The starting design is a 90-residue helical minibinder modelled against a CSD domain-containing protein from Nocardia arthritidis.

Target sequence: MTDKEPVPMPTGVIKFYLPQRGYGFIAGTDDAPDMYVPAAGLADPDAAPPQEGDTVTYTIAHDDRGRPRADHVLIVHRASTPTTSARKRTGQQGQP

Starting design: SSKREKLKDFLKELSKDELKKIAGRIIEALSKSPAFAEEMQKDTGLSTKEIKEVLSKVKKVAKENEDEDDDSKVMAKIIAAAEEVLKKFN

Structure prediction before any mutation:
Amino acid sequence: MTDKEPVPMPTGVIKFYLPQRGYGFIAGTDDAPDMYVPAAGLADPDAAPPQEGDTVTYTIAHDDRGRPRADHVLIVHRASTPTTSARKRTGQQGQP
Amino acid sequence: SSKREKLKDFLKELSKDELKKIAGRIIEALSKSPAFAEEMQKDTGLSTKEIKEVLSKVKKVAKENEDEDDDSKVMAKIIAAAEEVLKKFN
Repeated sequence: MTDKEPVPMPTGVIKFYLPQRGYGFIAGTDDAPDMYVPAAGLADPDAAPPQEGDTVTYTIAHDDRGRPRADHVLIVHRASTPTTSARKRTGQQGQP
Repeated sequence: SSKREKLKDFLKELSKDELKKIAGRIIEALSKSPAFAEEMQKDTGLSTKEIKEVLSKVKKVAKENEDEDDDSKVMAKIIAAAEEVLKKFN
């Protein structure tokens, strides 16, 4: 293979994702541009959909008209942590 | 009309807090991505100009009513404001 520098997968943070509509937008990190994410670009459509604040990795693909979109979008960190959900109840269970 | 119902369904899927928070982000995304704009037009039956004007008004109404605890009351105001904007394009 050719001698190429390692290129990290693009990373971004979900600006919004509308799961019932199947589209959203990724805020690029550093100088990367913001990126449209369709449902077809999600790496695992059976996983819980992205939510605002989630960190994702993705590749950049292009549609039939050459317009860029995110593809192989994978959530690598969810903004809501299991510790928050497991330890801090919303007041429903205030006693043991 | 079908157009009005599609818009109402879109807005009702979001809370007033979500609309306040993300309406501006959607408006920005419409300007940055023709692919996203096309998807929104298919989804709502509205032009990009109509969508931006509706969302701009919706954002203002959501912010003006941020202290109202009755979400249904605020959503009714948001829907009415969106319909008023759409009358300008008929």

Binder helices 2 and 3 lie across strands bearing the target's aromatic F16, Y23, F25 and Y36, while helix 1 meets target L18, Q20 and R21. Salt bridges surround this patch. All structures and outcomes here are computed rather than measured. Each design modifies the parent, the best design so far.

## Design 1

Problem: How would binding shift if the binder took on D9E?

Solution: It is predicted not to shift, so the parent stays. In helix 1, either acid only grazes target R21, and the extra length adds no firm contact.

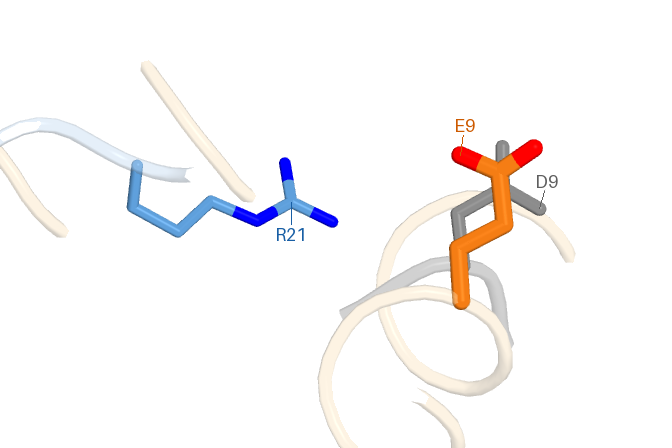
D9E beside target R21, with the old side chain gray, the new one orange and the target blue. These views use one predicted model apiece and draw its polar contacts as dashes; the description keeps to bonds found in a majority of the models.

## Design 2

Problem: What do K21R and F36R do to affinity?

Solution: They sharply lower predicted affinity. In the parent, K21 pairs with target E52, and F36 contacts all four target aromatics. The variant has no reliable pose. Burying a charge among those rings is a plausible cause, though neither substitution is tested alone.

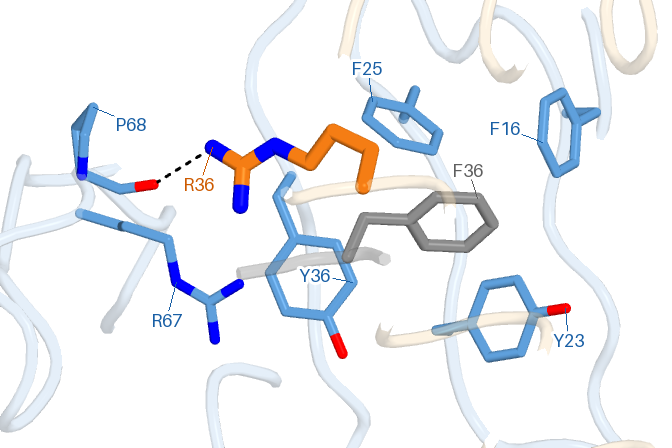
F36R among target F16, Y23, F25 and Y36.

## Design 3

Problem: If P34Y were the only difference from the parent, would binding remain the same?

Solution: No, predicted binding falls greatly, and the binder's placement becomes uncertain. Binder P34 only brushes target R67, so contacts explain little. Proline may instead shape the start of helix 3.

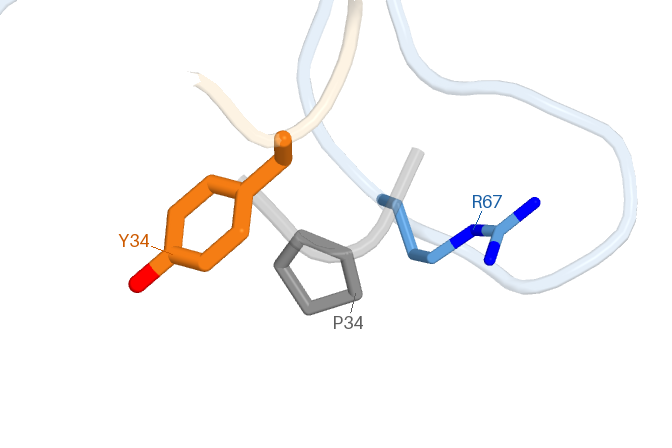
P34Y laid onto the parent's pose, near target R67.

## Design 4

Problem: True or false: E13D with E39V would boost affinity.

Solution: False; computed affinity drops steeply, with no dependable pose. The parent's E13, in helix 1, forms a salt bridge with target R21, and its E39, in helix 3, rests against target Y23. Shorter side chains may miss either partner.

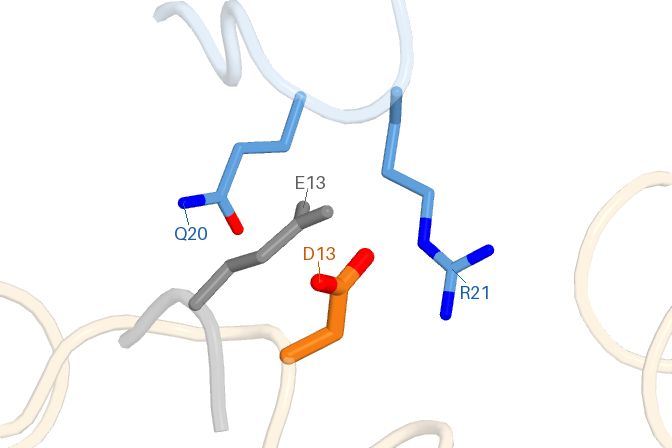
E13D beside target Q20 and R21.

## Design 5

Problem: Which direction does affinity move with S33I?

Solution: Far downward, in the prediction. Binder S33 sits between helices 2 and 3, against target F25. The variant cannot be placed reliably, perhaps because branched isoleucine crowds this short loop.

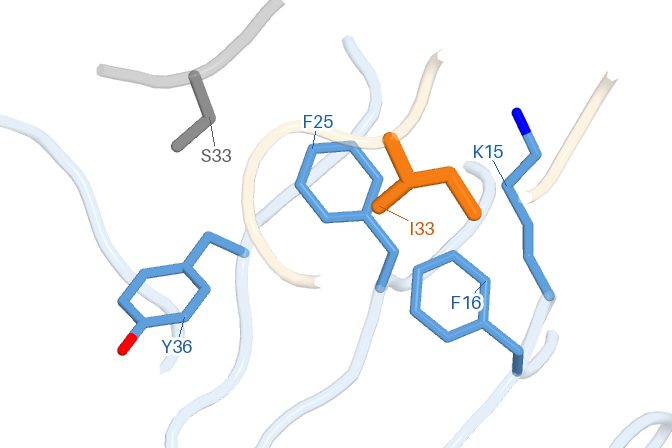
S33I laid onto the parent's pose, with target K15, F16, F25 and Y36.

## Design 6

Problem: How would binding shift with I26M?

Solution: It is predicted to strengthen, and this design becomes the parent. Both side chains contact target F16 from helix 2, while binder E39 gains packing and a hydrogen bond with target Y36. Flexible methionine may let the helices settle better over the rings.

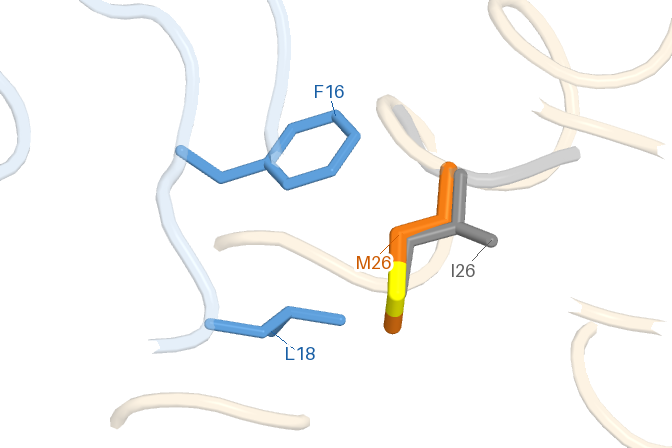
I26M beside target F16 and L18.

## Design 7

Problem: What do S33A and P34V do to affinity?

Solution: They greatly lower modelled affinity, leaving no trustworthy pose. In the parent, these residues meet target F25 and skim target R67, respectively. Serine followed by proline often starts a helix, so losing either could unsettle helix 3.

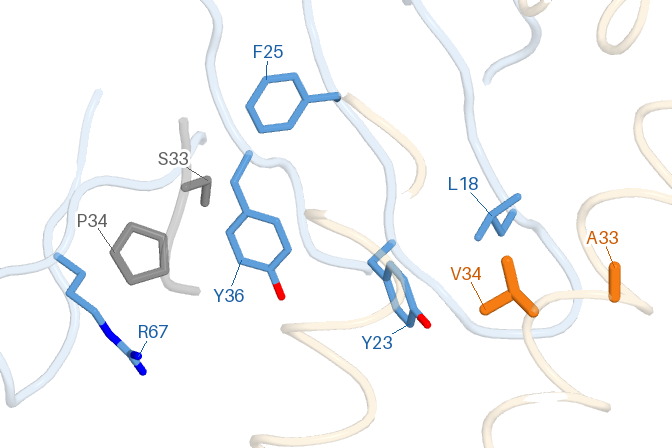
S33A and P34V laid onto the parent's pose, with target F25, Y36 and R67.

## Design 8

Problem: If only F10A and L14F were introduced, would binding remain the same?

Solution: No, it is predicted to decrease greatly. Binder A10 keeps contact with target R21 but loses target L18, which F14 now meets from the following loop. The exchange apparently fails to compensate, and losses elsewhere include binder E13's salt bridge to target R21.

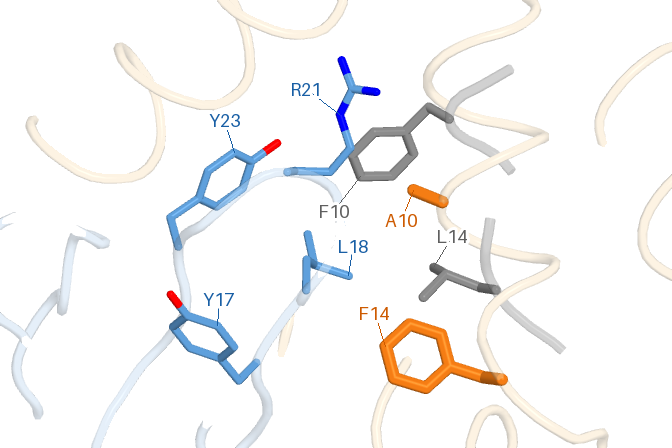
F10A and L14F with target Y17, L18, R21 and Y23.

## Design 9

Problem: True or false: K21P would boost affinity.

Solution: False; predicted affinity falls sharply. The packing and salt bridge with target E52 disappear, as does packing from binder K32 to target F25 and binder D43 to target R21. Proline lacks a backbone NH and may also distort helix 2.

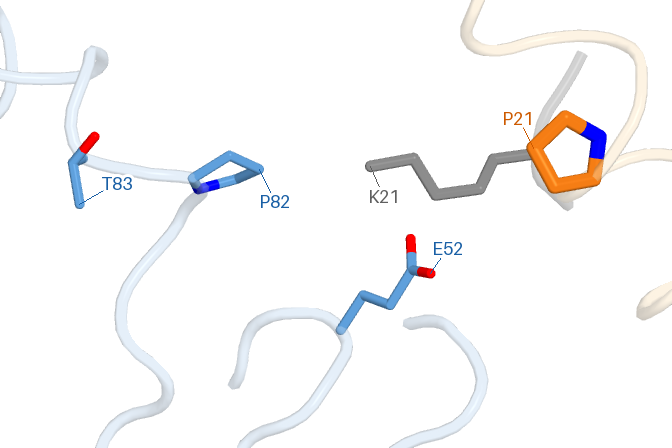
K21P with target E52, P82 and T83.

## Design 10

Problem: Which way does affinity move with M26Y and A29L?

Solution: Steeply downward, as computed, with the pose unresolved. Both helix 2 positions touch target F16 in the parent, and A29 also meets target F25. There may be too little room for either bulkier replacement.

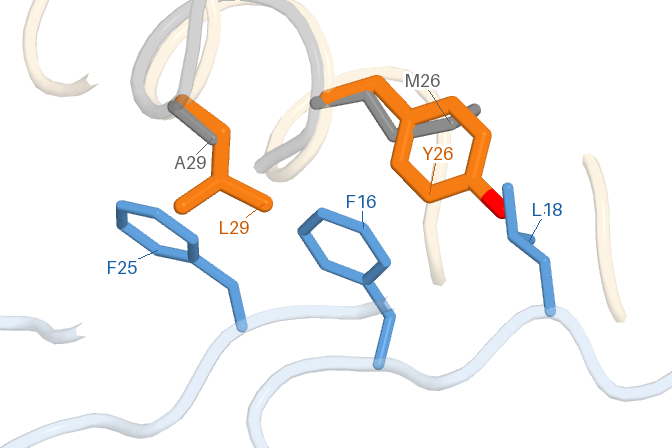
M26Y and A29L laid onto the parent's pose, with target F16, L18 and F25.

## Design 11

Problem: How would binding shift if the binder took on A29S?

Solution: It is expected to weaken greatly, and no convincing pose emerges. Alanine's methyl group fits against target F16 and F25. Even a small hydroxyl may be costly there if it sheds water without finding a hydrogen-bond partner.

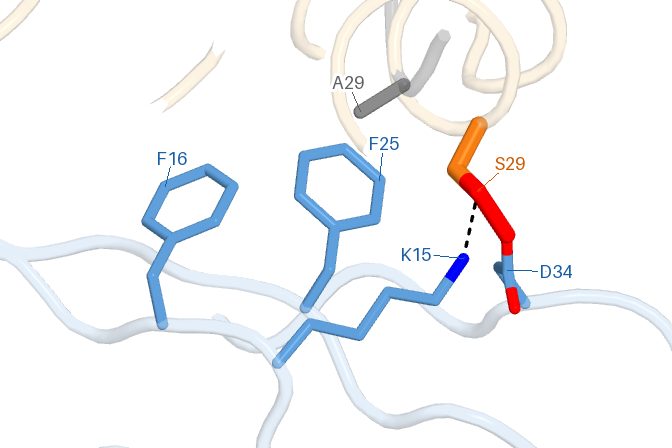
A29S with target K15, F16, F25 and D34.

## Design 12

Problem: What does P34Q do to affinity?

Solution: It lowers predicted affinity by a wide margin. The faint contact with target R67 goes, the binder shifts, and its E39 loses the hydrogen bond to target Y36. This again suggests that proline matters through backbone shape.

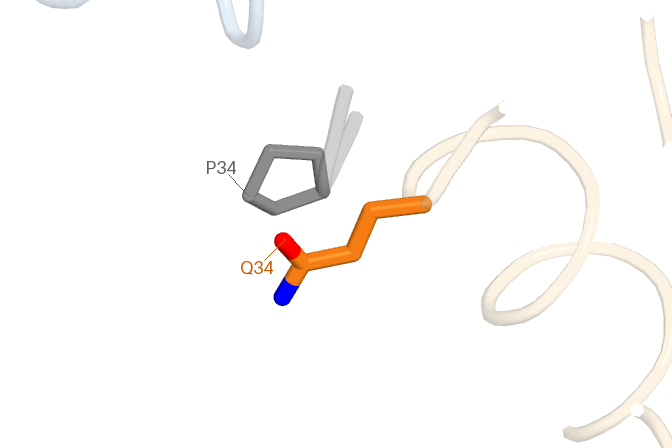
P34Q, with the parent laid onto the new pose.

## Design 13

Problem: If E28M and A35W were the only differences, would binding remain the same?

Solution: No, modelled binding decreases greatly, and the pose is uncertain. Methionine cannot keep binder E28's salt bridge to target K15, and tryptophan may not fit where binder A35 meets target Y36 and R67. Either could be responsible.

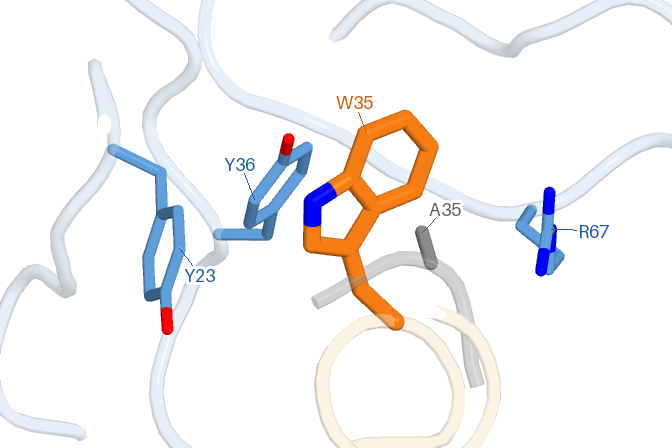
A35W with target Y23, Y36 and R67.

## Design 14

Problem: True or false: R25Q would boost affinity.

Solution: False; predicted affinity goes down. From helix 2, glutamine still lies against target K15 and F16, but it loses arginine's salt bridge to target E52 and hydrogen bond to the K15 backbone. Those polar links probably account for the difference.

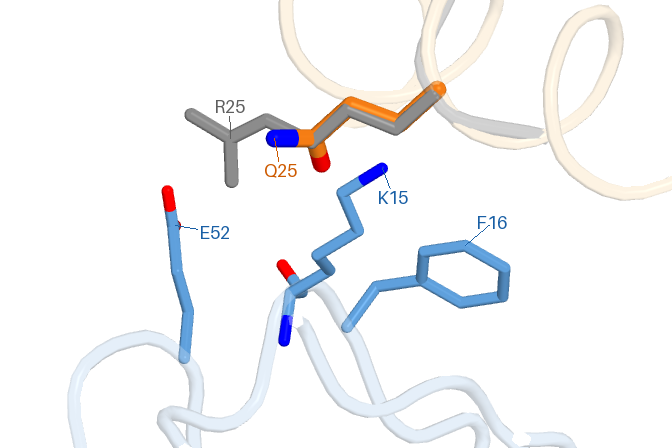
R25Q with target K15, F16 and E52.

## Design 15

Problem: Which direction does affinity move with E13M and F36I?

Solution: Predicted affinity stays about level, and the parent is kept. Binder M13 gives up a salt bridge but touches target L18, Q20 and R21. Binder I36 keeps target Y23 and Y36 and trades F16 for F25, while binder M40 picks up F16. Gains and losses may cancel.

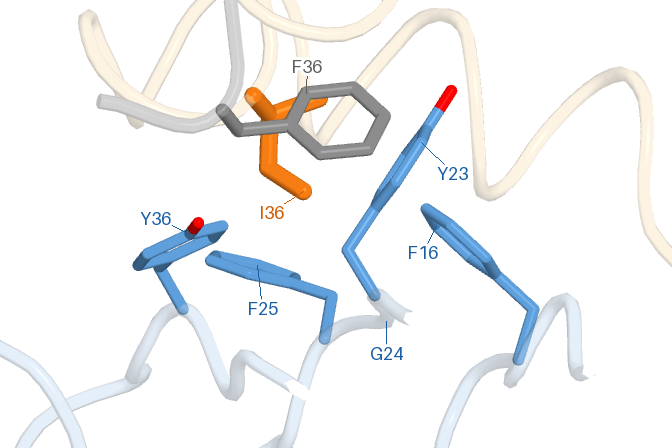
F36I among target F16, Y23, F25 and Y36.

## Design 16

Problem: How would binding shift with K21R and E39D?

Solution: It is predicted to strengthen, and both substitutions pass into the parent. Binder R21 keeps the salt bridge to target E52, and binder D39 keeps its contacts with target Y23 and Y36, including the hydrogen bond. These contacts do not explain the gain. Tolerance of K21R here points toward F36R as the trouble in design 2.

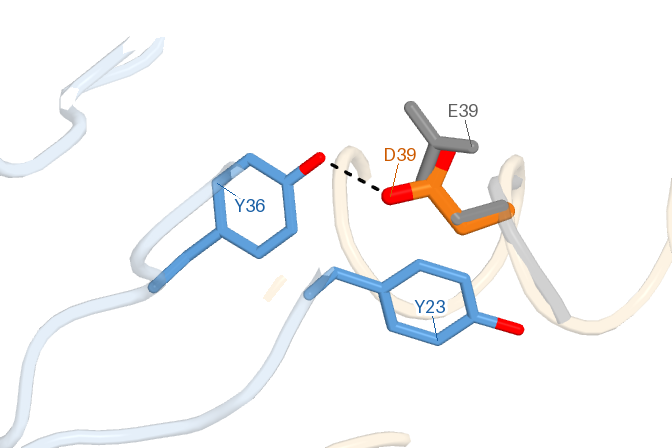
E39D beside target Y23 and Y36.

## Design 17

Problem: What do D9S and T44L do to affinity?

Solution: They raise predicted affinity, and both are kept. Binder S9 hydrogen-bonds to target R21, which D9 only grazed. In helix 3, L44 brushes the same arginine, where T44 had no stable contact. Binder A35 and F36 regain target R67 and F25, respectively, while binder P34 and D39 lose packing against R67 and Y23. The hydrogen bond may help, but neither substitution is isolated.

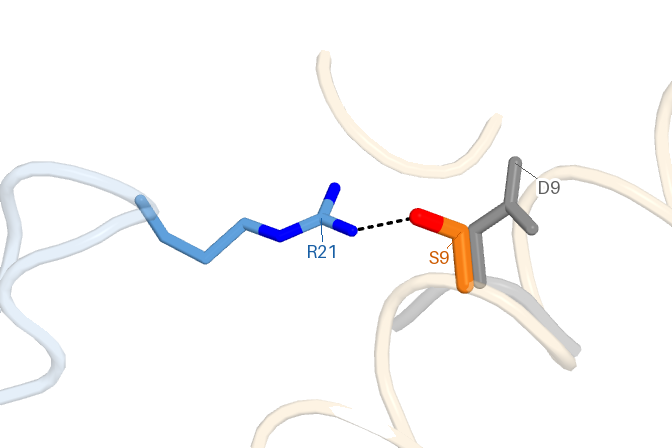
D9S beside target R21.

## What this target wants

Design 17 is the best overall. It carries D9S, K21R, I26M, E39D and T44L, and is predicted to bind far better than the start, with a confidently modelled interface.

Final sequence: SSKREKLKSFLKELSKDELKRIAGRMIEALSKSPAFAEDMQKDLGLSTKEIKEVLSKVKKVAKENEDEDDDSKVMAKIIAAAEEVLKKFN

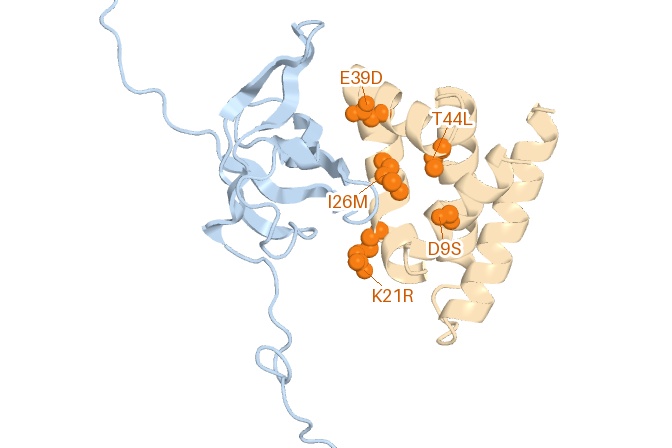
The final complex, with the target pale blue, the binder pale orange and the substituted side chains as orange spheres.

The predictions favor a close, nonpolar fit over the target's aromatic patch: methionine at binder position 26, alanine at 29 and probably 35, and a hydrophobic residue at 36, where phenylalanine serves and isoleucine is tolerated alongside E13M. They also favor keeping binder S33 and P34 at the entry to helix 3.

Around the patch, they favor binder R25 and a positive residue at 21 facing target E52, and an acid at 39 hydrogen-bonding to target Y36. The best model also surrounds target R21 with binder S9, F10, E13 and D43, with L44 nearby.

They argue against a hydroxyl at binder position 29, proline at 21, isoleucine at 33 and replacing P34. Paired substitutions also suggest avoiding charge at 36, large side chains at 29 and 35, and the loss of F10.